# Side-chain swaps in a minibinder against a flavin reductase-like protein

The surface covered by the binder comprises a short helix, the loop leading into it and the neighboring β-strands. It belongs to a flavin reductase-like domain-containing protein from Streptomyces sp. CB02923. All structures and outcomes described here are computed, and none rests on a measurement.

Target sequence: MAWRAPEVESPVFRKAVSTFCTGVTVVTAMSRETQPAEPDGEKPADGAPVGFTCQSFASLSLDPPLVSLAVSQNSRTWPHIAASGGFCVNVLDAGQHDLCRGFATGTAADRFAGVRWSPAPATGSPRIAGCLAWVDAELEAVHPGGDHLIVVGRVRAAHTSAEETAPLLFYRSTLYSNWFRTD

Starting 68-residue binder: GKLSPKEIKEKLEKASPEEAIEIIKEVKKNGQLKGNPKLINQIIVILLKIAKENGVSFSEFMKVLFSN

Predicted structure:
């Protein structure tokens, strides 16, 4: 009896794609004026910084300078970033694994506790101290992509740290702070 | 009555900037956005397209979306 190939099973798909090593970023913005924060910490305070971890960051275009990232359609943070009209992509250093975990698990009210940052030049979005690089982008387009949104940013400014430290890496669903050069 | 999420998106896709604002206000009045980030995010996709196509401010749509 001929075997029919169904759609790929979710665990098989996730396992396969997790072998593609990436860096890790925190995407930040400043919340626009809104109602007071809800008691469960779901909505940010007015004028507060917001952000989320993102491993799907990629350069998209050189001319014009564009970047892309994928955001869950169920993201509670993305509407506030979209409302600001811009964002900063902060490329994390190997030593920032605790920062990364804090953004992945903390409430909106707690994510920036103890985090040093300064406003990015075009959007005012937080540039987190100690990162390898930051990319300051205006919201250019948002497209559906299954259960995610494909976000396109128009890059207005970017900077790379003069310190050549190690990247924080994400591989097989685990954070790594070590890597080996082939030479 | 309340429009379904599909009907909301379809009406917004055909809307002028002024009509889009009125649709957003009606959807908010009906309590359809609270606790529903998926619908909010789908509306944002459409509003950005409307703003770009009509040369109007996306931030004004976002003010209406997040206001009382």

The binder's third helix runs from the target loop around Gln73, past Pro79, to the strand beginning at Leu139. Its fourth helix lies mainly against target residues Pro79 to Ala83. Each variant is made from and compared with the working design, the best one so far.

## I40F + Q42K + M62Y + K63Q

Binder Ile40 rests on target Pro79, Gln42 hydrogen-bonds to target Gln73, and Met62 covers target Ala82 and Ala83. Lys63 has no lasting partner. The variant underperforms in silico and is dropped. It yields no reliable pose, and no single swap can be blamed.

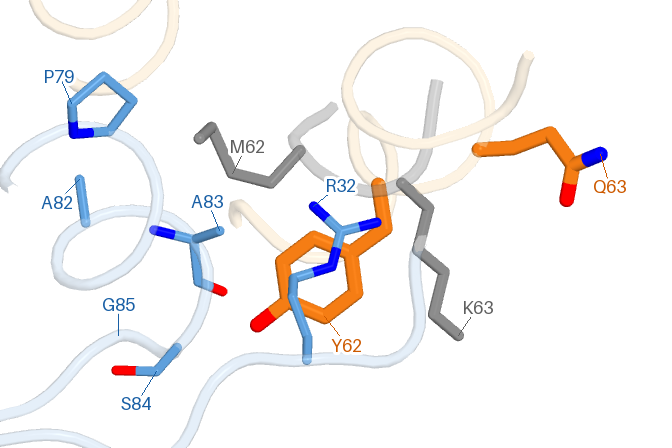
M62Y and K63Q overlaid on the earlier pose near target Pro79, Ala82 and Ala83, with old side chains gray, new ones orange and target residues blue. Here and below, any dashes link polar atoms that lie close in one sampled model; only those that persist from model to model count as bonds in the text.

## I40E

Glutamate replaces the binder isoleucine that lies against target Pro79. The predicted effect is negative, and the binder cannot be placed with confidence. A carboxylate is probably costly to strip of water beside the nonpolar proline ring.

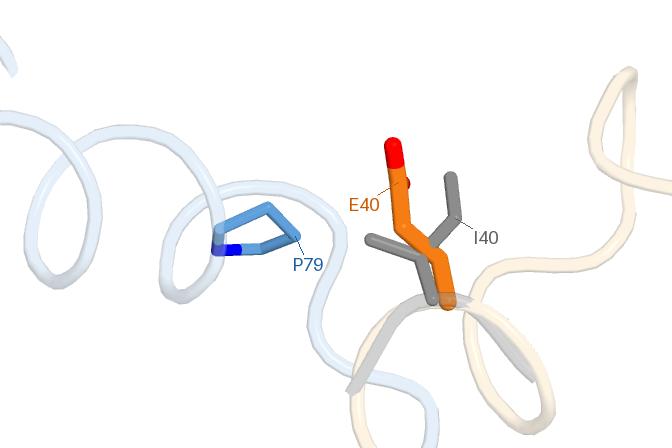
I40E beside target Pro79.

## K38M + N41V + V45M + F58I

Binder Asn41 hydrogen-bonds to the backbone of target Gln73 and Ser75, while Lys38 grazes the same loop. Val45 and Phe58 meet target Val142 and Leu139, respectively. The set is computed to be unfavorable, with no dependable pose, so the starting design stays. Valine cannot form the asparagine's side-chain hydrogen bonds, which is one possible cause among several.

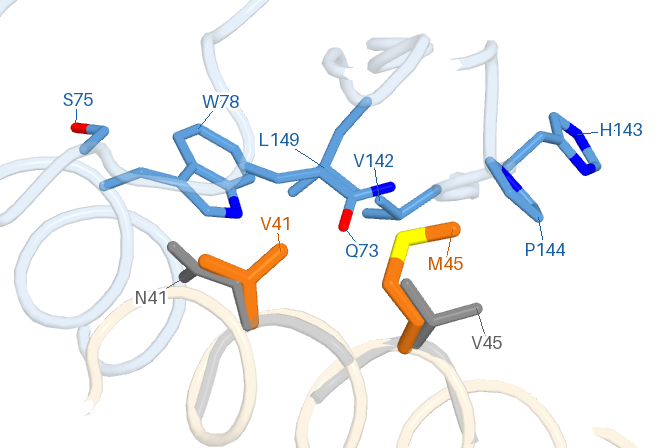
N41V and V45M overlaid on the earlier pose near target Gln73, Ser75 and Val142.

## L48F

Binder Leu48 sits on the target strand at Leu139, Ala141 and Val142. Phenylalanine here is predicted to boost binding greatly, and the variant becomes the working design.

The ring covers target Leu139, Glu140 and Ala141. Elsewhere, binder Asn41 gains packing against target Gln73, Val45 against target His143, and Phe58 against target Ala82. A broad, flat side chain probably fits this strand better and helps both helices settle.

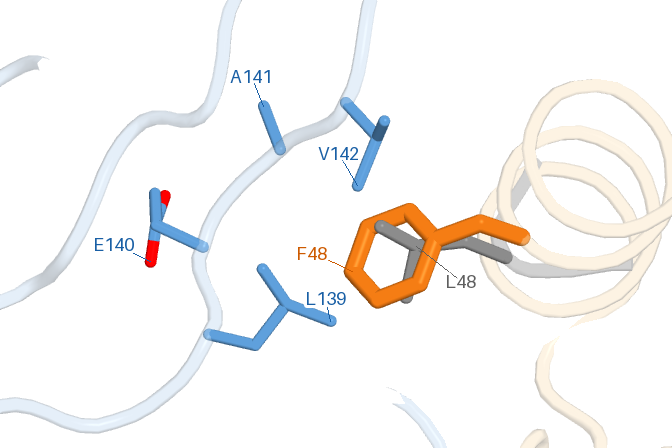
L48F against target Leu139 to Val142.

## K52E

This swap reverses the charge of binder Lys52, which now only brushes target Glu140. It is predicted to be strongly deleterious and is discarded. Glu52 finds no stable partner, and binder Phe58 loses target Ala82. Repulsion from Glu140 is a plausible cause, since charges interact without close packing.

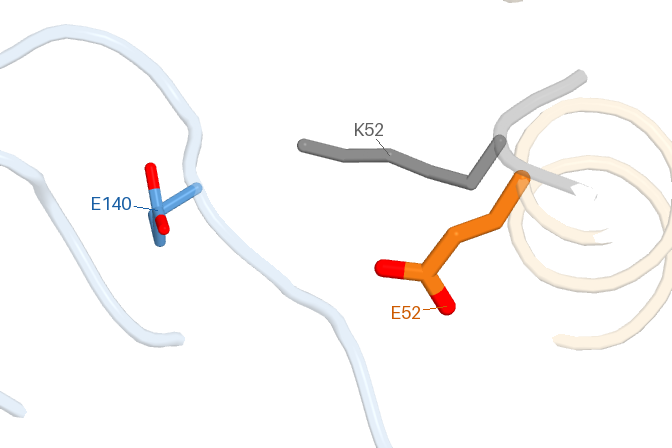
K52E near target Glu140.

## S67A

Ser67, in the binder's tail and without a persistent target contact, becomes alanine. The swap is predicted to be neutral and is not adopted. Alanine is equally unengaged, suggesting that the hydroxyl contributes little.

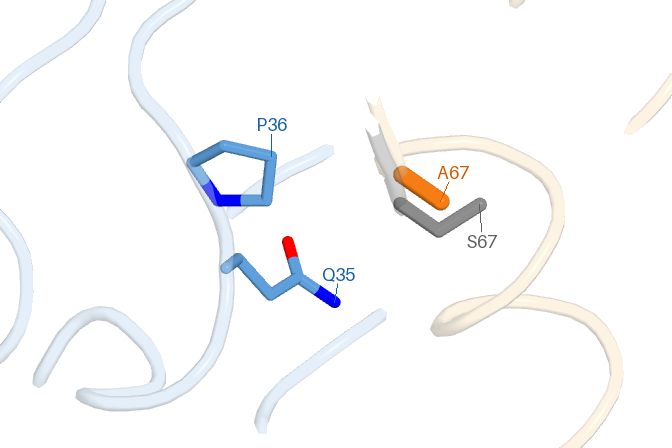
S67A near target Gln35 and Pro36.

## V27A + V45P + I50K + S67A

Binder Val45 touches target Val142, His143 and Leu149. Val27 in the binder's second helix, Ile50 in its third and Ser67 make no regular contact. The combination outperforms in silico and becomes the working design.

Pro45 keeps the valine's partners and adds target Pro144, and binder Lys38 gains a backbone-to-backbone hydrogen bond with target Gln73. The other new residues stay off the interface. A closer local fit or a change within the binder could be responsible, but this variant cannot separate them.

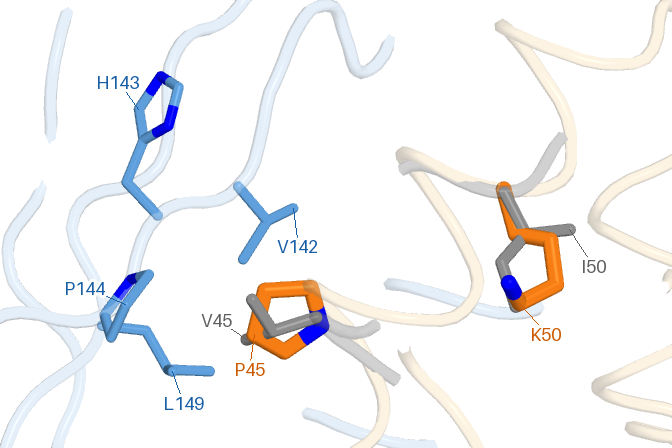
V45P and I50K with target Val142, His143, Pro144 and Leu149.

## N41Q

Binder Asn41 bonds to the backbone of target Gln73 and Ser75 while nestling against target Pro79 and Leu149. Lengthening it by one methylene is predicted to diminish binding sharply, and no credible pose remains. Because glutamine keeps the amide, the site appears to demand a precise reach as well as polarity.

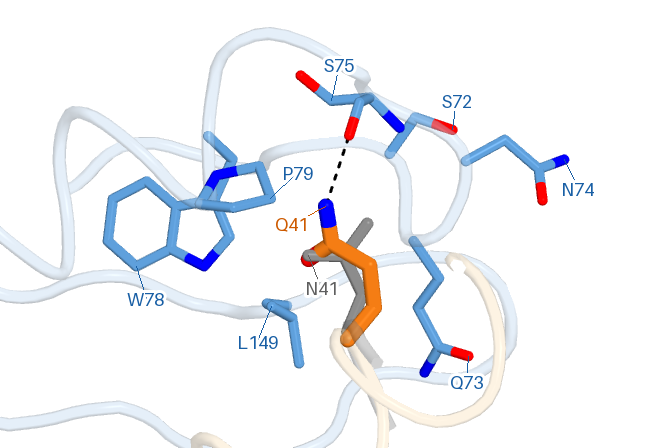
N41Q among target Gln73, Ser75, Pro79 and Leu149.

## P45V

Binder Pro45, which contacts target Val142 to Pro144 and Leu149, reverts to valine. The predicted effect is negligible, and proline stays. Valine holds target Val142 and His143, but the backbone bond from binder Lys38 disappears. Neither proline nor that bond therefore seems to account for the earlier gain by itself.

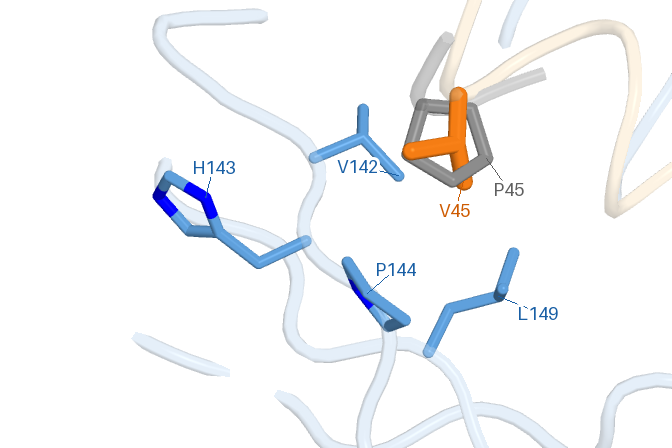
P45V beside target Val142, His143, Pro144 and Leu149.

## P37I + P45A + F48R + F66Y

Binder Pro37 leans on target Asn74 and Arg76, Pro45 and Phe48 line the strand, and Phe66 covers target Pro79, His80 and Ala83. The variant underperforms badly in silico and is rejected.

The binder adopts a different pose, with Ile37 on target Pro144, Ala45 disengaged, and Tyr66 on target Ala82, Ala83 and Leu139. Arg48 bonds to the backbone of target Leu139 and forms a salt bridge with Glu140, but lies near the target's like-charged Arg154. These new interactions apparently cannot replace the original fit.

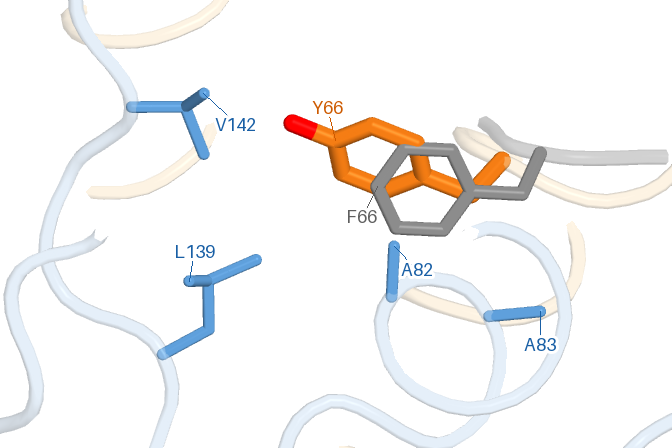
F66Y near target Ala82, Ala83 and Leu139, with the old binder overlaid on the new pose.

## F66M

Methionine replaces binder Phe66, whose ring meets target Pro79, His80 and Ala83. The swap is predicted to be beneficial and is carried forward. Met66 retains Pro79 and His80, binder Phe58 gains target Leu139, and binder Lys52 loses a salt bridge to target Glu140. A flexible nonpolar chain may let the fourth helix seat more comfortably.

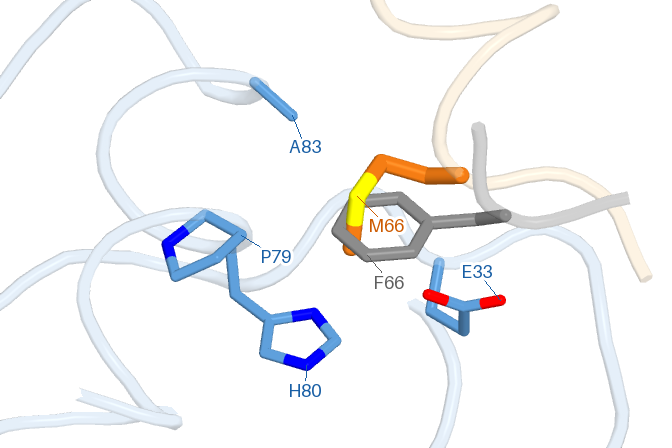
F66M beside target Pro79, His80 and Ala83.

## N41W + I44M + P45I + N68E

Binder Asn41 bonds to the target loop, Ile44 touches target Pro79 and Ala82, Pro45 meets the strand, and Asn68 skims target Gln35 and Lys43. The predicted effect is strongly negative, and placement of the binder becomes uncertain. Given the glutamine result, bulky tryptophan at position 41 is a likely contributor, although it is not tested alone.

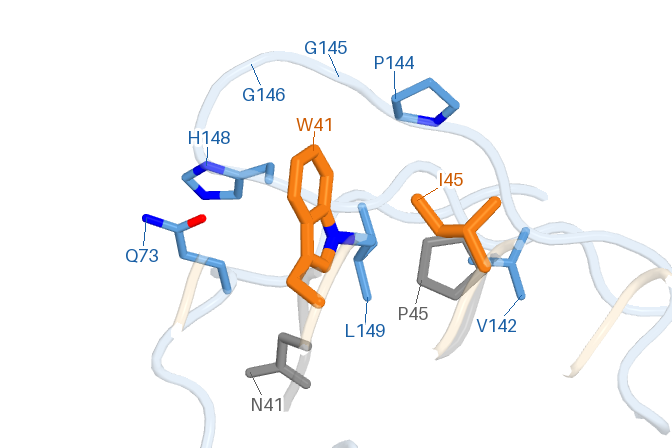
N41W and P45I near target Gln73, Val142, Pro144 and Leu149.

## I44T + F48W + K52E + F58W

Binder Ile44 rests on the target helix, Phe48 covers the strand, Lys52 lies at the edge of target Glu140, and Phe58 spans target Ala82 and Leu139. Together the swaps are computed to be highly unfavorable.

Trp48 keeps the same strand partners, and Trp58 hydrogen-bonds to the backbone of target Ala82. However, Thr44 makes only glancing contacts, Glu52 has no stable partner, and binder Pro37 loses target Asn74. The charge reversal, already unfavorable alone, may combine with thinner packing at position 44.

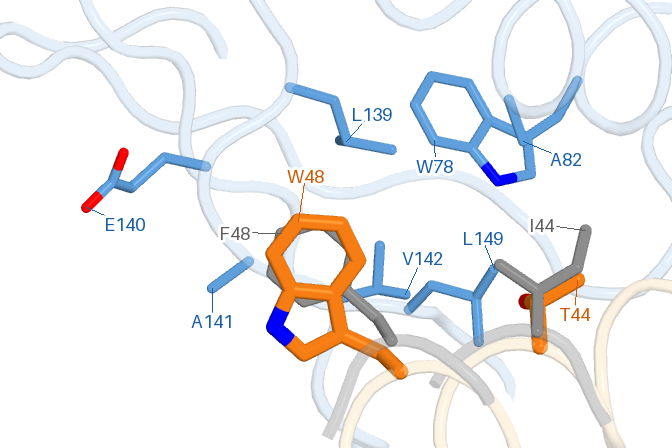
F48W and I44T with target Trp78, Ala82 and Leu139 to Val142.

## N68P

The binder's terminal Asn68, in faint contact with target Gln35 and Lys43, becomes proline. Predicted binding is essentially unchanged, and asparagine is kept. Pro68 does not engage the target steadily, so those faint contacts seem dispensable.

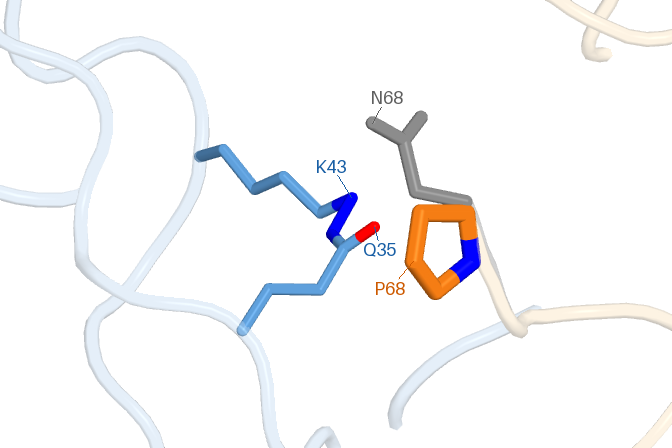
N68P near target Gln35 and Lys43.

## A67E

Binder Ala67, which has no consistent target partner, becomes glutamate. In silico the variant is on par with the working design, which stays. Glu67 also remains free, probably leaving its charge in water.

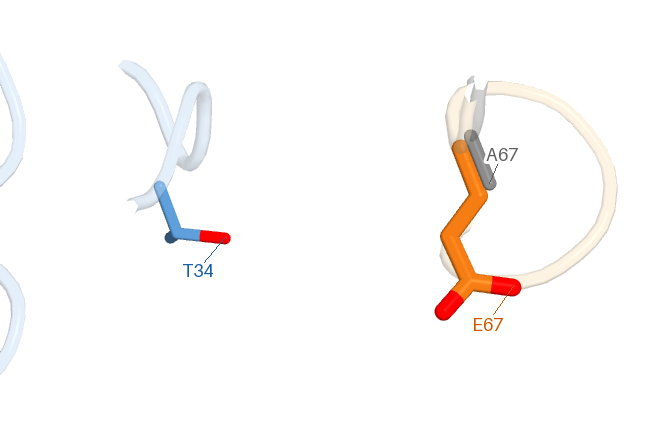
A67E near target Thr34.

## K52F

An aromatic ring replaces binder Lys52, a marginal neighbor of target Glu140. This is predicted to diminish binding, and lysine is retained. Phe52 finds no lasting contact, while binder Ile44 gains target Val142 and binder Phe58 loses target Ala82. Together with K52E, this suggests that positive charge is useful here even without a firm salt bridge.

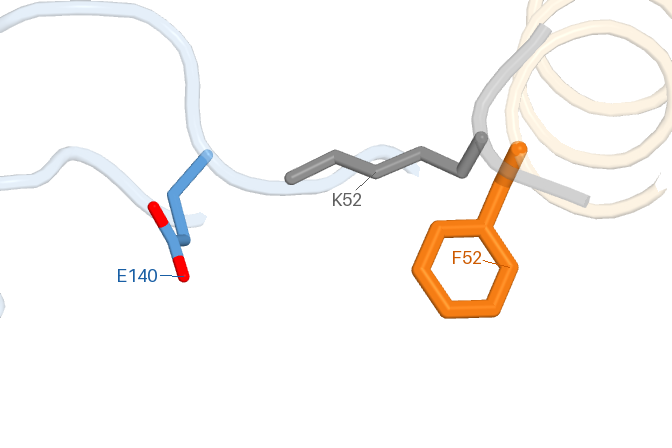
K52F near target Glu140.

## K38L + N41S + P45Y + F48Y

Binder Lys38 grazes target Gln73 and Asn74, Asn41 bonds to that loop's backbone, and Pro45 and Phe48 lie along the target strand. The set is predicted to be severely deleterious and gives no trustworthy pose. Serine may be too short to reach the loop, or tyrosine too large for position 45, but the effects cannot be separated.

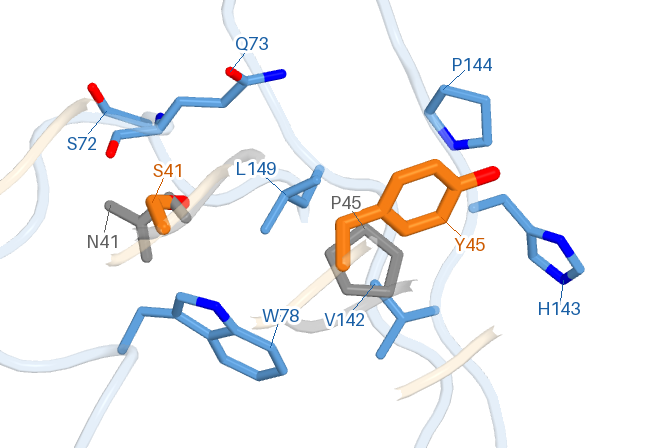
N41S and P45Y near target Gln73, Trp78, Val142 and Pro144.

## The resulting design

The best design is the one obtained with F66M, which carries V27A + V45P + L48F + I50K + F66M + S67A. It far outperforms the starting design in silico, and its interface is predicted with confidence.

Final sequence: GKLSPKEIKEKLEKASPEEAIEIIKEAKKNGQLKGNPKLINQIIPILFKKAKENGVSFSEFMKVLMAN

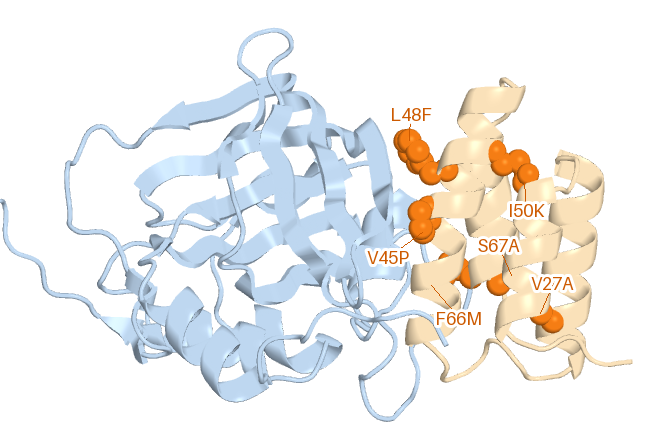
The final complex, with the target pale blue, the binder pale orange and side chains that differ from the start as orange spheres.

## What the predictions favor

The predictions favor a precise polar anchor beside a nonpolar face. Binder Asn41 hydrogen-bonds to the backbone of target Gln73 and Ser75, with Gln42 also bonding to Gln73. Phenylalanine at position 48 covers target Leu139 to Ala141 and gives the largest predicted gain from a single swap. Binder Ile40, Ile44, Phe58, Met62 and Met66 cover the target helix, with methionine preferred to phenylalanine at 66. Position 45 accepts compact proline or valine, and position 52 favors lysine near target Glu140. Tail positions 67 and 68 tolerate the single swaps tried.

The predictions argue against replacing Asn41, even with glutamine, placing an acid against target Pro79, and exchanging Lys52 for glutamate or phenylalanine. Every variant that changes several core interface residues at once also underperforms in silico.